Q: What is the target here, and what is the starting binder?
Target: MSRMGLAVVSDDGGAAWEAELSTSYEVFYREACPVIIRHLLRVHPDRGLIEDAVHEAFIVALRKWAQVREYDVPMAWVRKVARRHLNTVIEQRGNRIEVDLEEAHEQLRVEPSTDLEVEELIIQALQRLPLRQREVMALVFDQYTDREIALELDLQVSTVQQYKSKAHSTLREMGLDDGSRSDRGEKS
Starting binder: SPMEPVAKILIERIGRAKSPETKKDARDVFLEIYKNANKAEREEYKKLAIEIIGGYEELEIEKVE

The two are predicted to dock like this:
């Protein structure tokens, strides 16, 4: 018996259960996909690669949806899967992603809003950071706490704090911060 | 059809993905859905493919028909 691979469907055989799983998956996909894409663009601003990695992760989630929907934080699980796929692709292409910030910016021919201009500055600044610091700071700009970042990246809280300190120093030298400090001449 | 929301997502990936592996993975899941669909649902999915990606050749539905 080969029904669609939602793991719990074949025993019930019920179209109502199939429809519920399909609908709940679509609701999750529509809510989570843009959030995960925005987050990962801060780490690796190649939209094509990010979309491929994210949607590959959603295909994995679909095959396991009956299980994944019951996890404490399904979005975090999918994000980790997407990051793993993305990192694999990056290694196959070489050691670094080269960012074409001008091409990404050019897709905004209408006068961009202040929020879009700020997001592009964040992406640009984060590309100056080593990968580990960049991953931490991408979550800082999404307002994650140190503990949440540690759980997300499988790090100790003290390690997150060290990466934040290093990234903060680098961003301050470039005149950019995570928005938590003023530039009122605290340092010269 | 009850699987239309998922089928639409998969069709989009089949047409838009850059990597052959991502296309294949999306297609494999789509073909599982297509294989279990009745005639009316199969026609619906072909229409969705025409609307979304301009045709249904990339779905490779001949593999399960």
């Amino acid at each position: 018996m080969s029904r669609m691979g939602l793991a719990v469907v074949s025993d019930d055989g019920g179209a109502a259960w199939e429809a519920e799983l399909s609908t709940s998956y679509e609701v999750f996909y529509r809510e989570a996909c843009p959030v995960i894409i925005r987050h990962l663009l801060r780490v690796h601003p190649d939209r094509g690669l990010i979309e491929d990695a994210v949607h590959e992760a959603f295909i994995v989630a679909l095959r396991k949806w009956a299980q994944v929907r019951e996890y404490d934080v399904p979005m975090a699980w999918v994000r980790k899967v997407a990051r793993r796929h993305l990192n694999t692709v990056i290694e196959q292409r070489g050691n670094r992603i080269e960012v074409d910030l001008e091409e990404a910016h050019e897709q905004l021919r209408v006068e961009p809003s202040t929020d879009l201009e700020v997001e592009e500055l964040i992406i640009q600044a984060l590309q100056r950071l080593p990968l580990r610091q960049r991953e931490v700071m991408a979550l800082v700009f999404d307002q994650y706490t140190d503990r949440e970042i540690a759980l997300e990246l499988d790090l100790q809280v003290s390690t997150v704090q060290q990466y934040k300190s290093k990234a903060h120093s680098t961003l301050r030298e470039m005149g950019l911060d995570d928005g938590s400090r003023s530039d009122r001449g605290e340092k010269s | 059809s009850p699987m239309e929301p998922v089928a639409k997502i998969l069709i989009e990936r089949i047409g838009r993905a850059k990597s052959p592996e991502t296309k294949k993975d999306a297609r494999d899941v789509f073909l599982e859905i297509y294989k279990n669909a009745n005639k009316a649902e199969r026609e619906e999915y072909k229409k969705l493919a025409i609307e979304i990606i301009g045709g249904y050749e990339e779905l490779e539905i001949e593999k399960v028909e």

A: The target is an RNA polymerase sigma-70 factor of the ECF subfamily, from Catenuloplanes indicus. Sigma factors guide RNA polymerase to promoters. The binder is a 65-residue minibinder. The structures and binding effects described here are all computed; plausible as they are, none has been measured.

Q: What does the site on the target look like?

A: It is mostly helical, with residues from A15 to R30 and from G48 to R63, plus R93, and M1 and M4 in loops. It mixes greasy and charged character: Y25, I59 and L62 offer hydrophobic surface, E26, D52 and E56 are acidic, and R30 and R63 are basic. In the starting pose, binder helix 1 places V6, I9 and L10 against the greasy part. The loop after it reaches D52 through the backbone of K18 and S19, and helix 2 runs past E56 and R63.

Q: Take the starting design as the reference. The first variant is L10G, in helix 1. What happens?

A: L10 packs on the target's L62. The swap is strongly disfavored by the calculation, so the starting design remains the reference. The model no longer settles on a way for the variant to sit on the target. A likely reason is that glycine has no side chain to fill the space against L62.

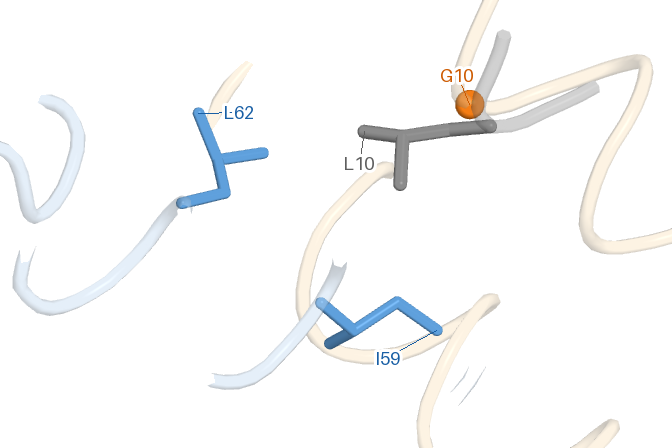
L10G, with the old side chain in gray, the new one in orange and target residues I59 and L62 in blue, the variant being laid onto the earlier design's pose. Here and below, any dashes link polar atoms that lie close in one sampled model; the text goes by what most predictions agree on, which may be fewer bonds.

Q: Next is T22K, near the start of helix 2. What is T22 doing, and how does lysine fare?

A: T22 only grazes the target's D52 and E56. On charge alone, lysine looks suited to two acidic neighbors, yet predicted affinity is far lower, and the reference is unchanged. No reliable placement emerges for K22, so there are no contacts from which to explain the result.

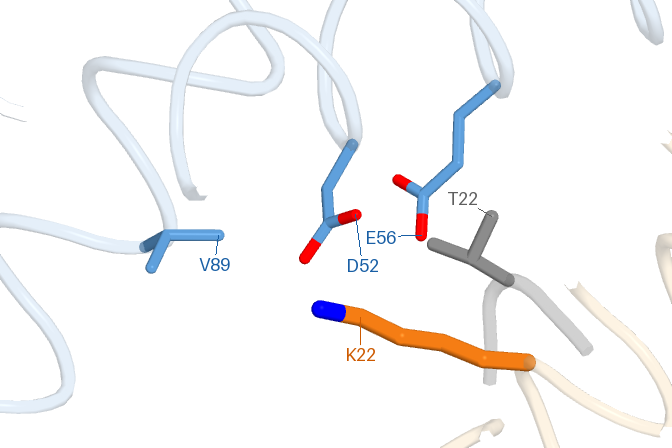
T22K, shown with target residues D52, E56 and V89.

Q: Now two swaps together: K18Y in the loop and T22H in helix 2.

A: K18 packs on the target's G48, and its backbone hydrogen-bonds to D52. T22 has its light contact with D52 and E56. The pair underperforms in silico by a wide margin, and the reference stays. Neither new side chain gets a dependable position. Tyrosine does give up lysine's positive charge near D52, which may matter, but the two swaps can't be separated.

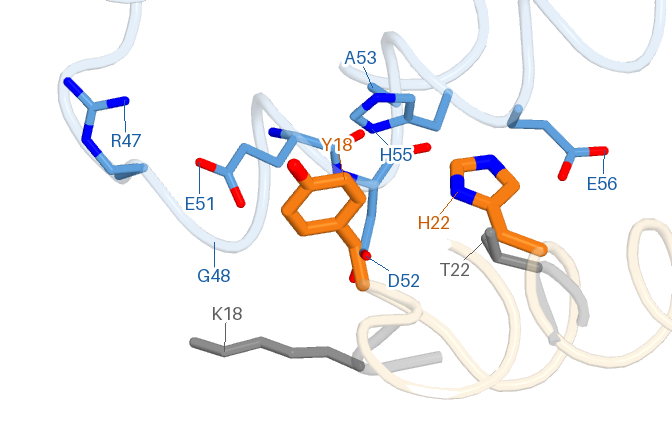
K18Y and T22H, laid onto the earlier design's pose, with target residues including G48, D52, H55 and E56.

Q: Another pair, both in helix 2: D25Q and D28L. What do the aspartates touch?

A: D25 packs on the target's E56, an awkward match because both are negative. D28 makes slight contact with R63. The double variant is predicted to impair binding severely, so it isn't carried forward. Its binding pose is too uncertain to read. One possible factor is that leucine gives up a negative charge near basic R63, but nothing here isolates D28L from D25Q.

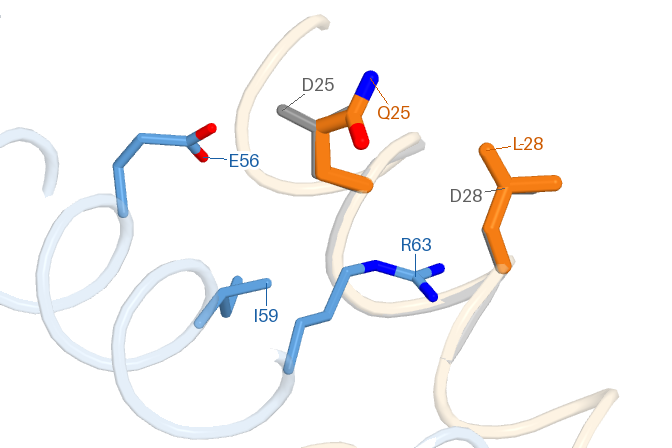
D25Q and D28L, laid onto the earlier design's pose, with target residues E56, I59 and R63.

Q: The next variant combines A17G, in the loop, with D25N in helix 2.

A: A17 barely meets the target's D52, while D25 still sits against E56 with its like charge. This variant is predicted to improve binding and becomes the reference. N25 keeps its packing on E56 and adds a hydrogen bond to it; G17 has no lasting contact with the target. Removing the repulsion between two acids probably helps, though the share owed to A17G is unknown.

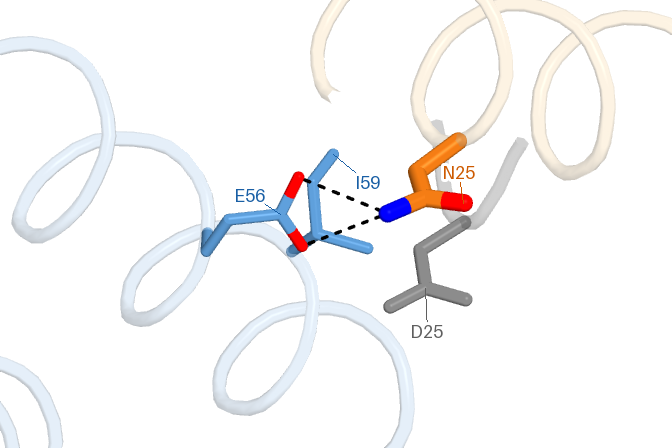
D25N, shown with target residues E56 and I59.

Q: From that new reference, the swap is R13I in helix 1. What does R13 contribute?

A: R13 packs on the target's H55. Replacing it outperforms the reference in silico, so I13 is carried forward. The isoleucine still packs on H55 and now reaches I59 as well, while the binder's T22 gains packing on D52. The likely gain is a hydrophobic side chain meeting a hydrophobic partner in I59.

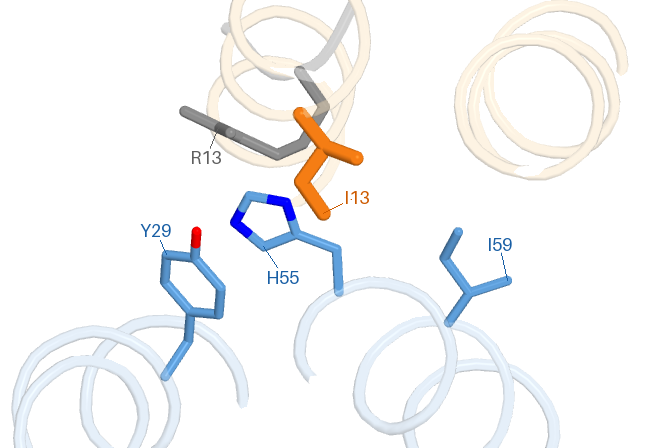
R13I, shown with target residues Y29, H55 and I59.

Q: Back to position 25, where the reference now has asparagine. What about N25S?

A: N25 hydrogen-bonds to the target's E56. With serine, predicted affinity increases again, and this variant becomes the reference. S25 keeps the hydrogen bond to E56 and also packs on I59. Perhaps the smaller side chain suits this spot because it remains polar enough for E56 while sitting well beside I59.

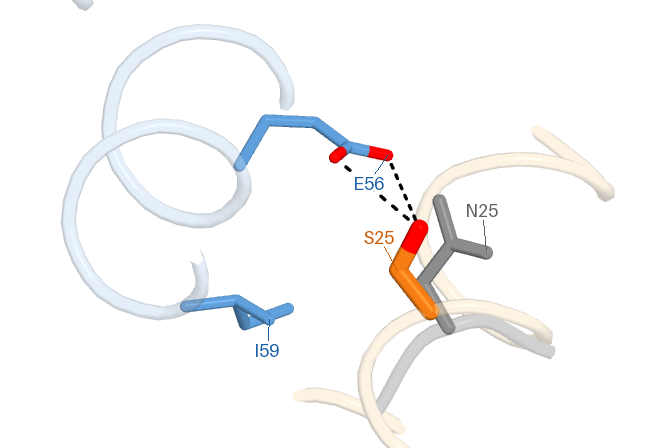
N25S, shown with target residues E56 and I59.

Q: Two swaps next: K8L in helix 1 and S25Q in helix 2.

A: K8 lies close to the target's R30, positive beside positive. S25 has the hydrogen bond to E56 and the packing on I59. The pair is disfavored by the calculation, and the reference holds. L8 makes only faint contact with E26 and R30. Q25 packs on E56 and I59 but no longer hydrogen-bonds to E56, a plausible cost, although K8L could also be responsible.

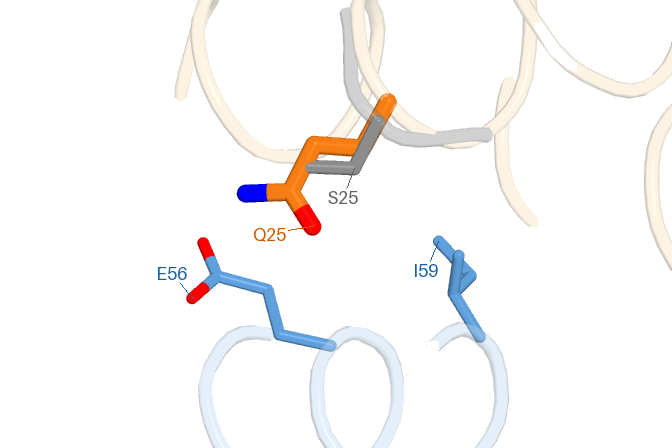
S25Q, shown with target residues E56 and I59.

Q: Then I9E in helix 1, together with E32Q in helix 2.

A: I9 packs on the target's Y25, E26 and Y29, and E32 forms a salt bridge with R63. Predicted affinity falls steeply, leaving the reference as it was. The calculation gives no trustworthy arrangement for the variant. I9E puts a negative charge near E26 in place of a greasy side chain, and E32Q gives up the charge that pairs with R63. Either could hurt, and the test doesn't tell them apart.

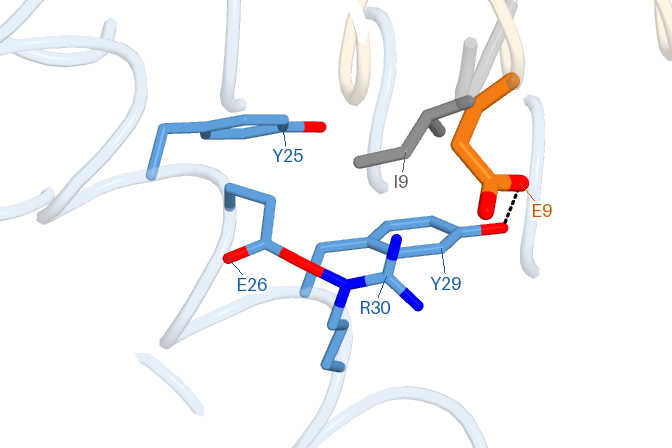
I9E, shown with target residues Y25, E26, Y29 and R30.

Q: Position 10 again, this time with a long side chain: L10K.

A: In the reference, L10 still packs on the target's L62. The lysine variant is predicted to impair binding badly, and the reference doesn't change. Once more the pose is unresolved. The probable trouble is a charged side chain where leucine met a greasy partner; length alone doesn't replace hydrophobic character.

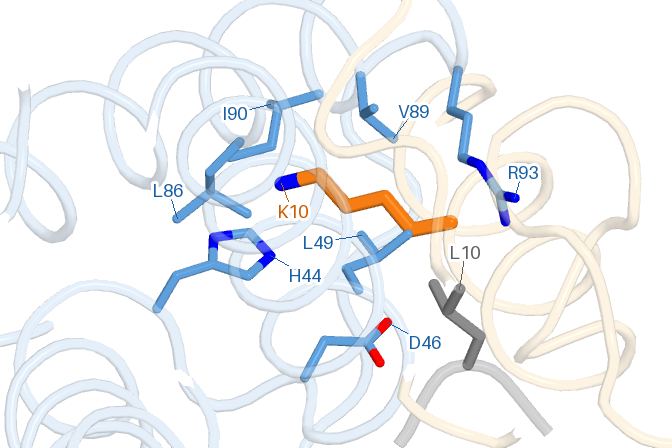
L10K, laid onto the earlier design's pose, with target residues including L49, L86, V89 and I90.

Q: Now P2H, in the loop before helix 1, with E21Y at the start of helix 2.

A: P2 packs on the target's A19, and its backbone hydrogen-bonds to S22. E21 hardly touches E56. Predicted affinity is lower for the pair, which is not kept. H2 preserves both of P2's contacts, Y21 packs on E56, and S19 gains packing on D52. Elsewhere, V6 loses its backbone hydrogen bond to S22 and T22 loses its hydrogen bond to E56. Those losses may outweigh the gains, but which swap causes them is unclear.

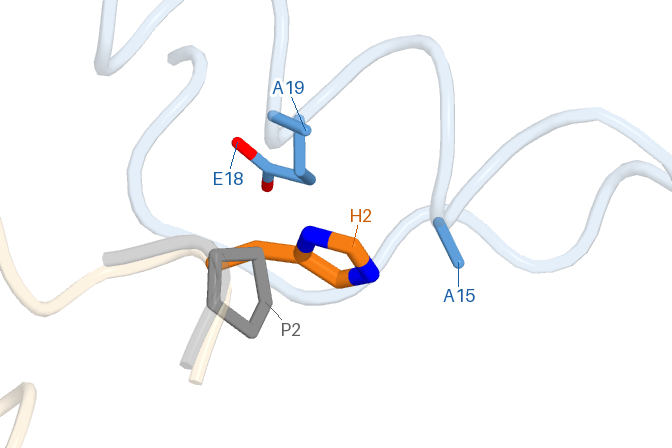
P2H, shown with target residues A15, E18 and A19.

Q: K8D reverses the charge in helix 1. What does that do beside R30?

A: K8 sits near the target's R30 with the same charge, so aspartate looks like a natural partner. D8 does form a salt bridge with R30, and the binder's V29 picks up packing on the target's L6. Even so, the variant underperforms the reference in silico and is left behind. The contacts don't account for this; a new salt bridge is no guarantee of stronger predicted binding.

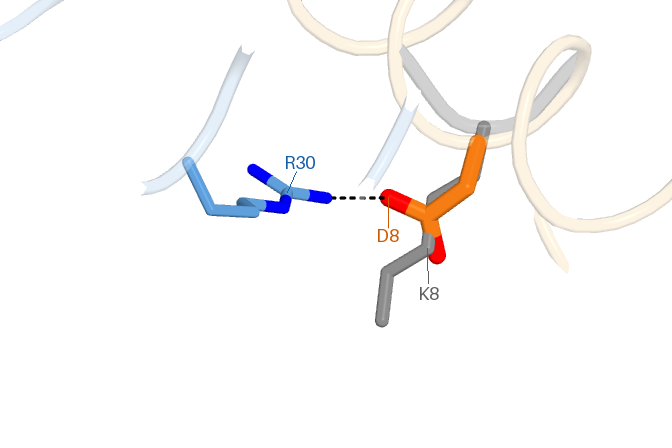
K8D, shown with target residue R30.

Q: What about G17V, in the loop?

A: G17 scarcely touches the target's D52. Valine is predicted to impair binding, so glycine stays in the reference. V17 packs on D52 and H55, M3 gains packing on E18, S19 gains packing on D52, and T22 moves its packing from D52 to H55. That is more contact overall, with a poorer prediction. One candidate reason is that greasy valine is a weak match for acidic D52.

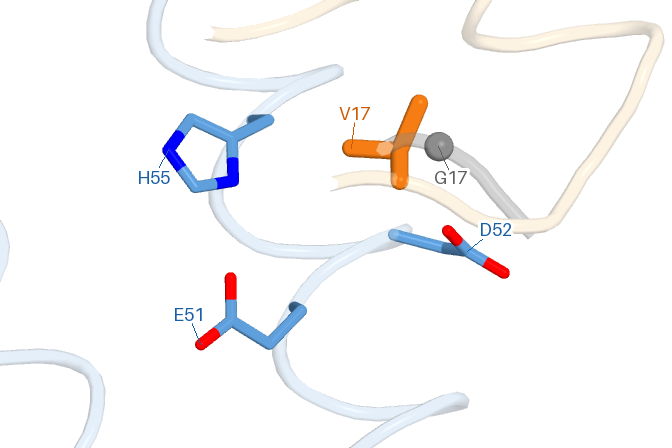
G17V, shown with target residues E51, D52 and H55.

Q: And T22Q, back in helix 2?

A: T22 now packs on the target's D52 and E56 and hydrogen-bonds to E56. Glutamine leaves predicted affinity essentially level, and the reference keeps its threonine. Q22 packs on D52, H55 and E56, its side chain hydrogen-bonds to the backbone of E56, and I13 gains packing on Y29. Both side chains are polar and uncharged, which may be why they are nearly interchangeable here.

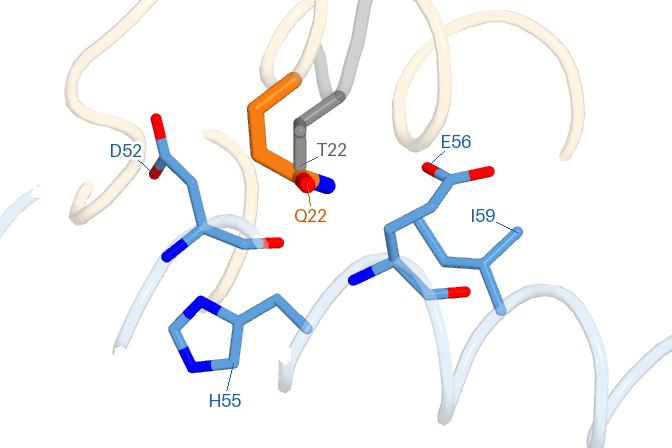
T22Q, shown with target residues D52, H55, E56 and I59.

Q: One more pair in helix 1: V6H with I9E.

A: V6 packs on the target's S22, Y25 and L62, with a backbone hydrogen bond to S22. I9 packs on Y25, E26 and Y29. The double variant is heavily disfavored by the calculation, and the reference stands. No clear pose comes out of it. Both swaps trade a hydrophobic side chain for a more polar one, a likely handicap, though their effects aren't separated.

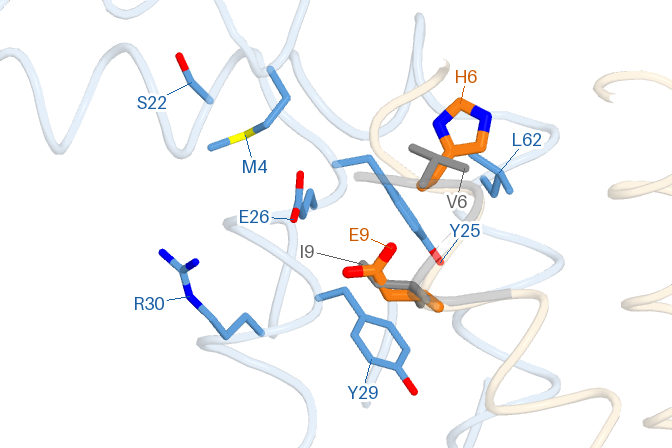
V6H and I9E, shown with target residues including S22, Y25, E26, Y29 and L62.

Q: With no further variants to consider, which design is best overall?

A: It is the reference carrying A17G, R13I and serine at position 25, where the start has aspartate. Its predicted affinity is far higher than the starting design's, and its interface is modelled with confidence.
Final design: SPMEPVAKILIEIIGRGKSPETKKSARDVFLEIYKNANKAEREEYKKLAIEIIGGYEELEIEKVE

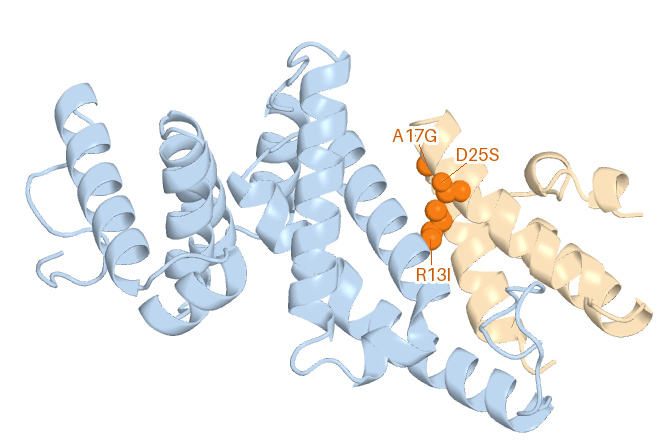
The whole final complex, with the target in pale blue, the binder in pale orange and the side chains that differ from the start as orange spheres.

Q: So what does this target want from a binder?

A: The predictions favor a greasy face on helix 1. L10 should stay hydrophobic against the target's L62, since glycine and lysine each fail there alone. V6 and I9 appear to want the same character around Y25, but their replacements were tried only in combinations. At position 13, isoleucine is favored over arginine, beside H55 and I59.

Helix 2 calls for more polar care. Position 25 favors a small, uncharged polar residue facing E56: asparagine arrives in a favorable pair, and serine then improves on it alone. Glutamine there appears only in disfavored pairs, so its own effect is open. Position 22 accepts threonine or glutamine but not lysine, despite the acids nearby. E32 is worth keeping for its salt bridge with R63, although its loss was never tested alone.

In the loop, the backbones of K18 and S19 hold D52, and glycine is favored over valine at position 17. Finally, K8D and G17V warn against counting contacts: each adds some, and each is predicted to bind less well.